# Mutating the CDR3 of a nanobody against a DUF1819 family protein

The starting design was a 125-residue nanobody with no well-defined way of sitting on its target, a DUF1819 family protein from Bacillales. All structures and changes in binding described here were computed, and none was observed experimentally.

Target sequence: MSTSPFSLSHEWSLYWTRIPSNIKRSNFVNGESPKERKALEALAAVGVIGGAQISRLFSLDKKRLKRMVAEKKIVRHEIHRNKQVIPIYTLGINGAVIAGLNDCYESNYWVEYKIEDVLKRLLFFQLFKHFPKAKFLPTQEPFSGVIQFQGKPIYVYVVRGDVNDLLMYLKWNGKNFNERLIIIAESIKHLQPLKVSAATLKLRVALDEDLRDGVKDLQNLFYFLDEAGEFIRELKLPGNYGMNM

Starting nanobody: EVQLVESGGGLVQAGGSLRLFCAASGFTFSDYSMAWLRQAPGKRREWVAYISKDGNTKYADSVRDRFTISRDNAKNTVSLQMNSLKPEDTAIYFCAAGRRLRGLINFYLGPRRHWGQGTQVTVSS

A model of the two together, with the target as the first chain:
């Protein structure tokens, strides 16, 4: 398979569940498990997650996910890749209470997401599986996520289309941007416009194909930019020679 | 392309007033909803005040009747007048912008959310 499962070249359809606009008190639901809380905190930071991802990352089987939907902690939607149905989940009104967003939460926040917004966030979670103890930090454009790993932030940018939004961000913040950056891309060649900016960045690159489940581990996931300006596969033994992943 | 620069923070005694400003550039300001958020030490970032592109406002309960958000589309600025300040108002205050935003949750989860670097407000007792 030469095409990323997350490529925009697939035929995508997006089917949002819509919650009626009248504001009604949700049914009372006692407690949440630690696994549920972590999943809800991830949704409160990122906004949308895949069904297989939420199950695998947080050890929540299908029965538990159905219960979380019934308890209005999460909302189930679908994206279709070609004709394949892929469930996705967003934060529900009772999940927002647990995650600390209840005073600003509005149902249907997800309808403003386009397919590229969804895919970028799914790819963020493909990367996050390699950092299971990391915490989420507040995120803004153009980044798809920011995590705190070993006490320091890592910014995550996903290429879907051009990189002009990242270039503009770096132009305006370049002297003050000294944080670690991971770029997720379908191909190294998509990073050519960043070559000059990348030389001054704490940069690692992961490819869509390497983020597939069971394909790579953290030790051989990344490319880095060498002194000659070429992206080289980084191979690490236990221990680390630079950017700590 | 979006730039947001906050100013006007500082140290003030309880009961005093401050006015925060946010200068915006790199976008069509009149198409954006604007907000002020704050983050106190050891707490999560919380919204404070919101103003839609059409001028409709909302305030968090903790600041209602003390704070006033306003915008000037000719100067591409949003401001926050803060009166009757309390030690509990001590925080870093962030200006935020969002295109096509209809609600406060979009400043946290929206696909086009932007934030400034923040300005410190310290209220002494």
């Amino acid at each position: 398979m030469s095409t990323s499962p997350f490529s925009l070249s697939h035929e995508w359809s997006l089917y949002w569940t819509r919650i009626p606009s009248n504001i009604k008190r949700s049914n009372f639901v006692n407690g949440e498990s630690p696994k549920e809380r972590k999943a809800l905190e991830a949704l409160a930071a990122v906004g949308v997650i895949g069904g297989a991802q939420i199950s695998r990352l947080f050890s929540l089987d299908k029965k538990r996910l159905k219960r979380m939907v019934a308890e209005k902690k999460i909302v189930r939607h679908e994206i279709h890749r070609n004709k394949q149905v892929i469930p996705i989940y967003t934060l529900g009104i009772n999940g927002a209470v647990i995650a600390g967003l209840n005073d600003c939460y509005e149902s249907n926040y997800w309808v403003e997401y386009k397919i590229e917004d969804v895919l970028k966030r799914l790819l963020f979670f493909q990367l996050f599986k390699h950092f299971p103890k990391a915490k989420f930090l507040p995120t803004q454009e153009p980044f798809s996520g920011v995590i705190q790993f070993q006490g320091k932030p890592i910014y995550v940018y996903v290429v879907r289309g051009d990189v002009n939004d990242l270039l503009m961000y770096l132009k305006w913040n370049g002297k003050n941007f000294n944080e670690r950056l991971i770029i997720i891309a379908e191909s190294i060649k998509h990073l050519q416009p960043l070559k000059v900016s990348a030389a001054t960045l704490k940069l690692r690159v992961a490819l869509d194909e390497d983020l597939r489940d069971g394909v790579k581990d953290l030790q051989n996931l990344f490319y880095f930019l060498d002194e000659a300006g070429e992206f080289i596969r980084e191979l690490k033994l236990p221990g680390n020679y630079g950017m700590n992943m | 392309e979006v730039q947001l620069v906050e100013s006007g923070g500082g140290l003030v005694q309880a009961g005093g007033s401050l006015r925060l400003f946010c200068a915006a550039s790199g976008f069509t300001f009149s198409d954006y909803s604007m907000a002020w958020l704050r983050q106190a030490p050891g707490k999560r970032r919380e919204w404070v005040a919101y103003i839609s592109k059409d001028g409709n406002t909302k305030y968090a309960d903790s600041v209602r009747d003390r704070f006033t958000i306003s915008r000037d589309n000719a100067k591409n600025t949003v401001s926050l007048q803060m009166n009757s300040l309390k030690p509990e108002d001590t925080a870093i205050y962030f200006c935020a912008a969002g295109r096509r935003l209809r609600g406060l949750i979009n400043f946290y989860l929206g696909p086009r959310r932007h934030w400034g670097q923040g300005t410190q407000v310290t209220v002494s007792s």

Numbering runs sequentially along each chain, without an antibody scheme. Target residues are labelled as such, and all others belong to the nanobody. Each step was made on, and compared with, the best design so far, called the baseline.

## Step 1: R102L

R102L, in CDR3, was predicted to be harmful. The nanobody could not be placed reliably with either the charged arginine or the hydrophobic leucine, so no contact explained the difference. The starting design remained the baseline.

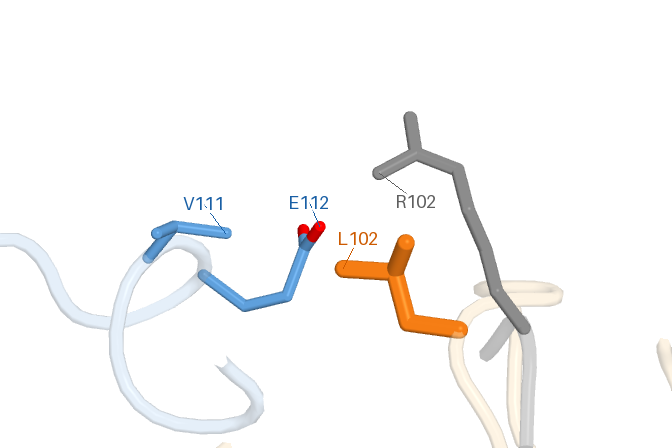
R102L near target V111 and E112, with the old side chain in gray, the new one in orange and target residues in blue. Dashes in these pictures mark polar contacts in a single prediction; the discussion ignores those that don't recur across predictions.

## Step 2: R100Y

R100Y gave a far better predicted binder and became the baseline. The nanobody now took up a defined position, with the CDR3 tyrosine lying against E112 in a target helix. Either the new packing or the removal of arginine could have helped the loop settle.

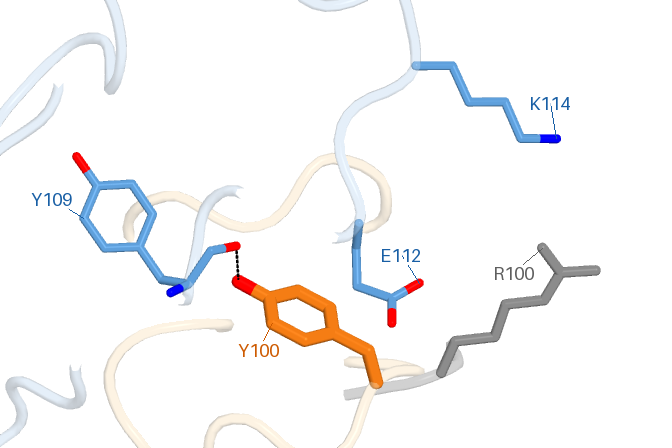
R100Y with target Y109, E112 and K114.

## Step 3: L101R

With L101R the modelled interface deteriorated, and the mutation was dropped. Leucine had only grazed target E106, and arginine did no more at target E112. Elsewhere, R112 gained a salt bridge to target D117 while R113 lost its packing against target Q140, a trade that did not clearly explain the result.

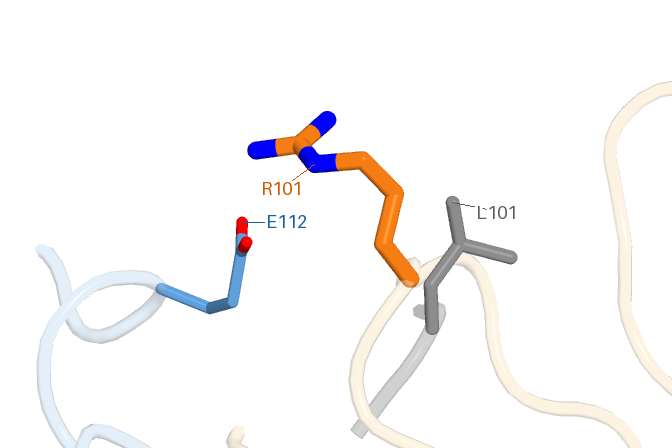
L101R beside target E112.

## Step 4: R102V/R113K

R102V/R113K was predicted to be very harmful and was set aside. R102 had merely brushed target E106 and N108. R113, late in CDR3, had done much more despite the nearby positive charge of target R121: it hydrogen-bonded to the backbone of target T139, lay against target Q140, and held target E141 through a salt bridge and a backbone hydrogen bond. The variant had no reliable placement even though lysine kept the charge, but neither mutation could be blamed alone.

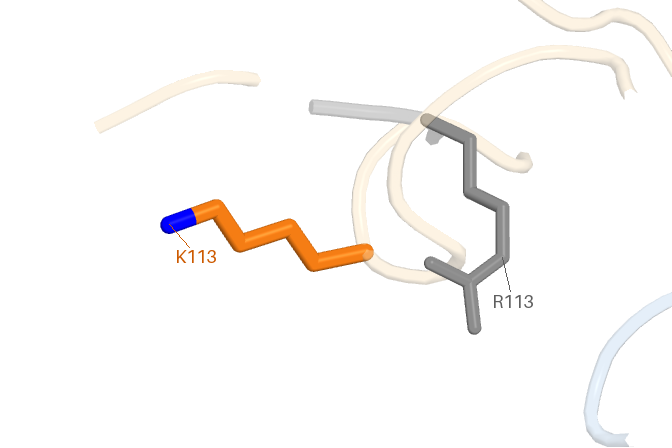
R113K, with the old binder laid onto the new pose and no target residue near enough to draw.

## Step 5: R102W/R113V

R102W/R113V made a much poorer predicted binder, leaving the baseline unchanged. A bulky ring replaced the lightly engaged R102, and a short hydrophobic side chain replaced the arginine that had reached target T139 and E141. No convincing complex emerged, and either change could have been responsible.

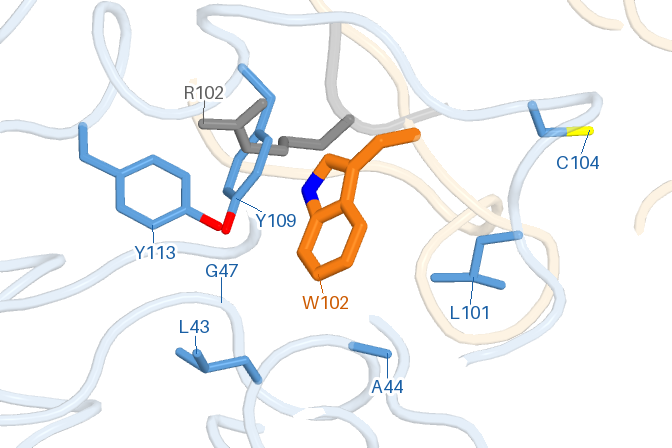
R102W, with the old binder laid onto the new pose, among target residues including A44, C104, Y109 and Y113.

## Step 6: L104T

The modelled interface deteriorated sharply with L104T, which was discarded. Leucine had rested against C104 in a target loop, and with threonine the docking became uncertain. A shorter, more polar side chain probably could not supply that hydrophobic contact.

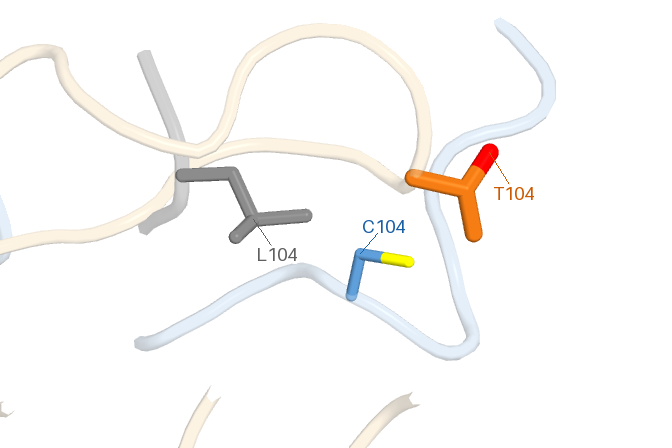
L104T and target C104, with the old binder superimposed on the new pose.

## Step 7: R113H

R113H was predicted to be strongly harmful, so arginine stayed. The defined arrangement along target T139, Q140 and E141 gave way to an uncertain placement. Histidine is shorter and mostly neutral, which suggested that arginine's reach, charge or hydrogen bonding mattered here.

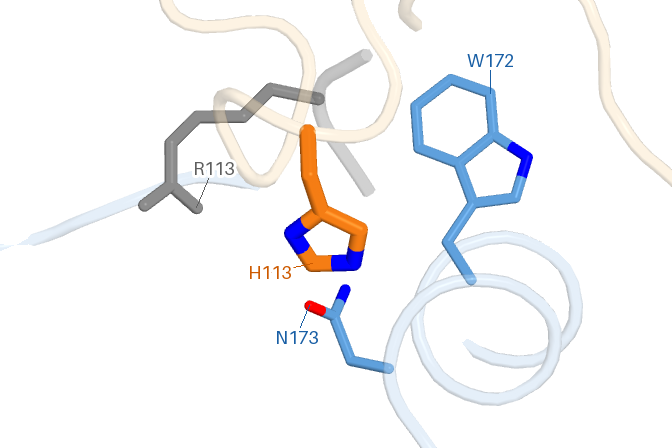
R113H with target W172 and N173, the old binder overlaid on the new pose.

## Step 8: Y100G/L101R

The modelled interface improved with Y100G/L101R, and both mutations entered the baseline. Glycine gave up most of the tyrosine's contact with target E112, but the backbone of R101 now hydrogen-bonded to that residue. R102 gained packing against target N108, and R112 formed a salt bridge with target D117 while approaching the like charge of target K114. In exchange, L109 lost its packing with target A45, and R113 lost both its packing with target Q140 and its salt bridge to target E141.

Since L101R alone had been unfavorable, glycine made the difference in this pairing, perhaps by freeing the neighboring backbone to turn toward target E112.

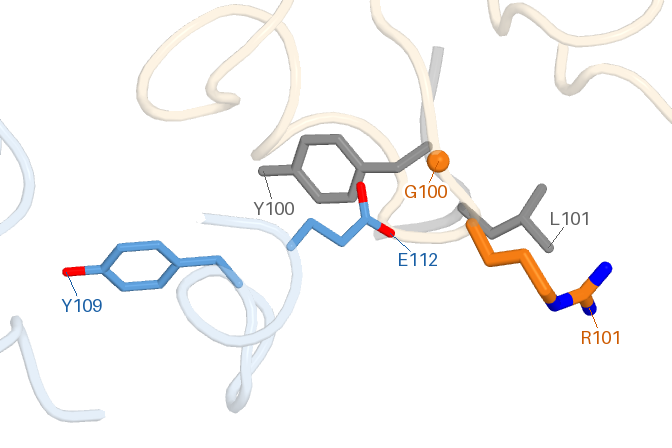
Y100G/L101R with target Y109 and E112.

## Step 9: G110N

G110N produced a far poorer predicted binder and was not kept. This CDR3 glycine had hardly met target R121, yet with asparagine the nanobody had no dependable position. So light a contact did not explain the loss; the loop may have needed a backbone shape that glycine adopts easily.

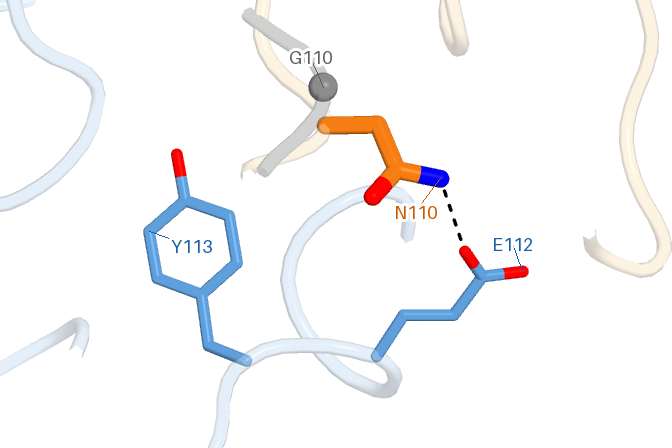
G110N with target E112 and Y113.

## Step 10: G100E

G100E was predicted to be harmful, and glycine was retained. Glutamate packed against target E112, which glycine had only skimmed, and R112 gained a hydrogen bond to that residue's backbone. However, R101 lost its backbone hydrogen bond to target E112, and framework W115 lost its packing with target T139. Added bulk, or two acidic residues side by side, may have displaced the loop.

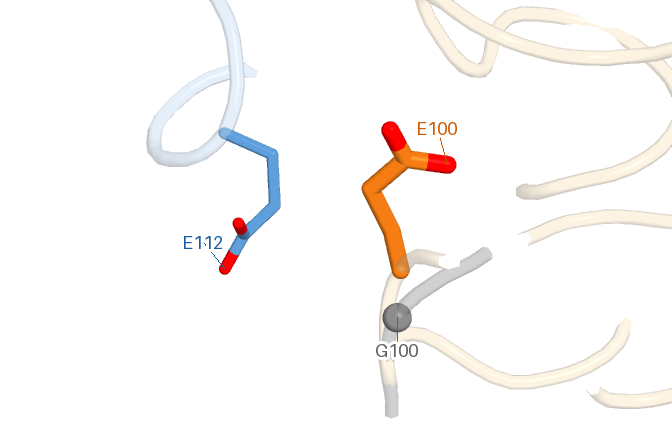
G100E beside target E112.

## Step 11: P111K

With P111K the modelled interface deteriorated severely, and the baseline stood. The CDR3 proline had nestled against target E112, Y113 and D117, whereas the lysine variant could not be docked with confidence. Despite the acidic neighbors, a compact ring that restrains the backbone apparently suited this spot better than a flexible positive side chain.

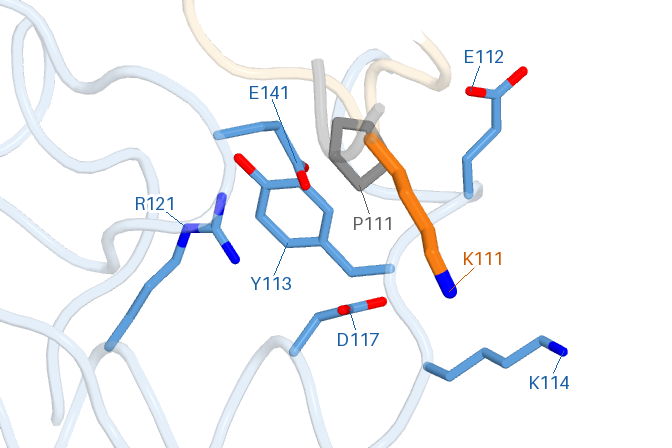
P111K among target E112, Y113, K114, D117, R121 and E141.

## Step 12: L104G

L104G was a much poorer predicted binder and went no further. Where leucine had packed against target C104, glycine made no consistent contact, and the nanobody shifted. I105 lost its backbone pairing with target C104, and R102 lost its hydrogen bond and packing with target N108. Together with L104T, this suggested that leucine anchored the surrounding stretch of CDR3.

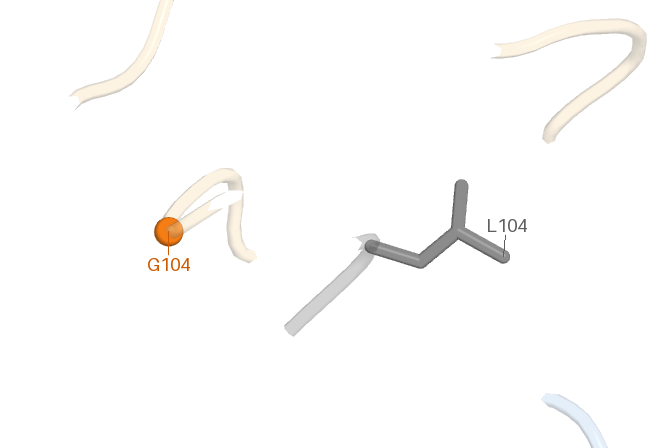
L104G, with the old binder superimposed on the new pose and no target residue close enough to show.

## Step 13: R102L

R102L was predicted to be helpful and joined the baseline. Arginine had lain against target N108 and hydrogen-bonded to its backbone; leucine instead packed against target Y109 and E112, whose ring and aliphatic stem can suit a hydrophobic partner. Framework Q117 gained a hydrogen bond and packing with target N176, and R112 no longer sat close to target K114.

The same mutation had been unfavorable in step 1. Presumably leucine paid off only once the changes at positions 100 and 101 had positioned the loop.

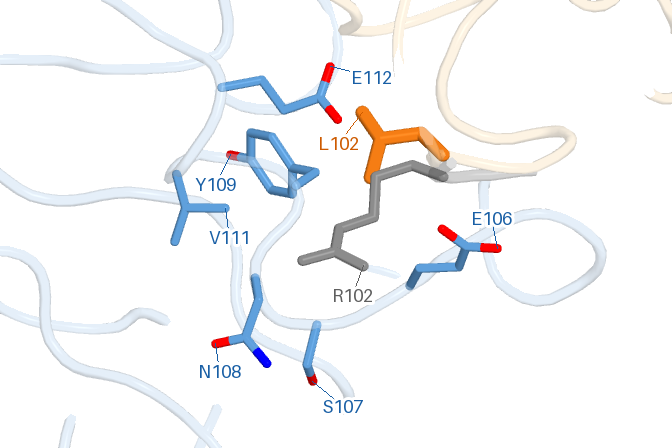
R102L with target E106, S107, N108, Y109, V111 and E112.

## Step 14: R101L/G103S

R101L/G103S gave a poorer predicted binder and was dropped. Serine kept glycine's backbone hydrogen bond to target E106 and added another, while L102 and L104 also gained contacts there. But position 101 lost its backbone hydrogen bond to target E112, L102 lost its packing there, and R112 again approached target K114. Trading target E112 for target E106 seemed a poor exchange, although the two mutations' effects could not be separated.

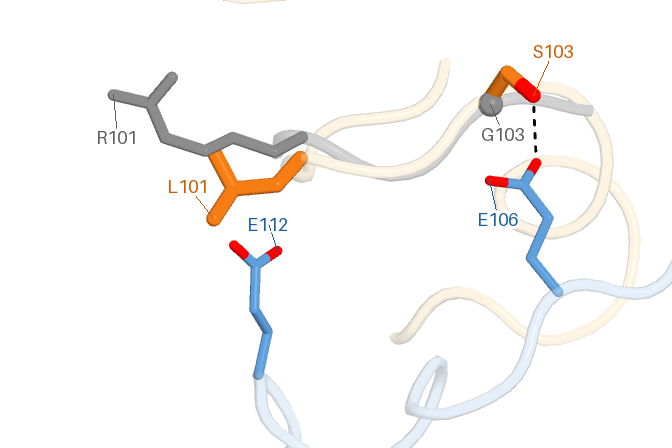
R101L/G103S with target E106 and E112.

## Step 15: L102G

The modelled interface deteriorated with L102G, so leucine stayed. Packing against target Y109 and E112 was replaced by a glancing contact with target E106. G103 lost its hydrogen bond to target E106, I105 its packing there, and Q117 its hydrogen bond to target N176. The leucine therefore appeared to support contacts beyond its own.

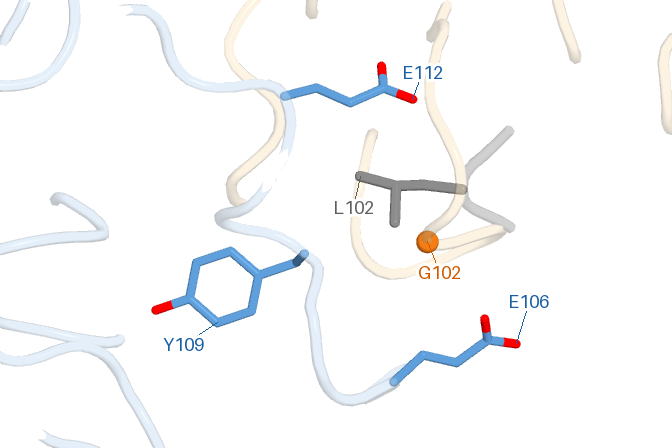
L102G with target E106, Y109 and E112.

## R100G/L101R/R102L and what the target wants

The best design came from step 13 and carried R100G/L101R/R102L relative to the start. It was a far better predicted binder than the starting nanobody, with a confidently modelled interface.

Final nanobody: EVQLVESGGGLVQAGGSLRLFCAASGFTFSDYSMAWLRQAPGKRREWVAYISKDGNTKYADSVRDRFTISRDNAKNTVSLQMNSLKPEDTAIYFCAAGRGRLGLINFYLGPRRHWGQGTQVTVSS

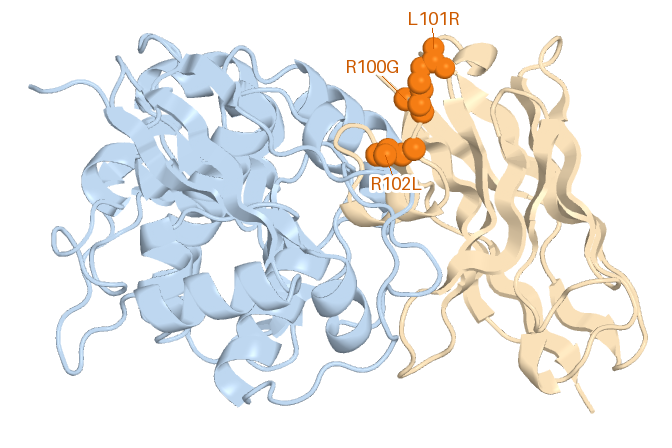
The whole final complex, with the target in pale blue, the nanobody in pale orange and side chains that differ from the start as orange spheres.

CDR3 carried most of the interface. Residues 101 to 105 followed the target from C104 to E112, Y108 packed against target L101 and C104, and L109 against target A44 and Y109. R112 paired with target D117, while R113, H114 and framework W115 lined the target loop from P138 to E141. Other framework contacts, untested by mutation, included W47 with target D103 and Q117 with target N173 and N176.

The predictions favored glycine at 100 together with arginine at 101, whose backbone bonded to target E112. In that setting they favored hydrophobic leucines at 102, against target Y109 and E112, and at 104, against target C104. They also favored keeping flexible G110, rigid P111 and the long, hydrogen-bonding R113. They disfavored glutamate at 100, removing the side chain at 102, a small or polar residue at 104, and extra contact with target E106 at the expense of target E112.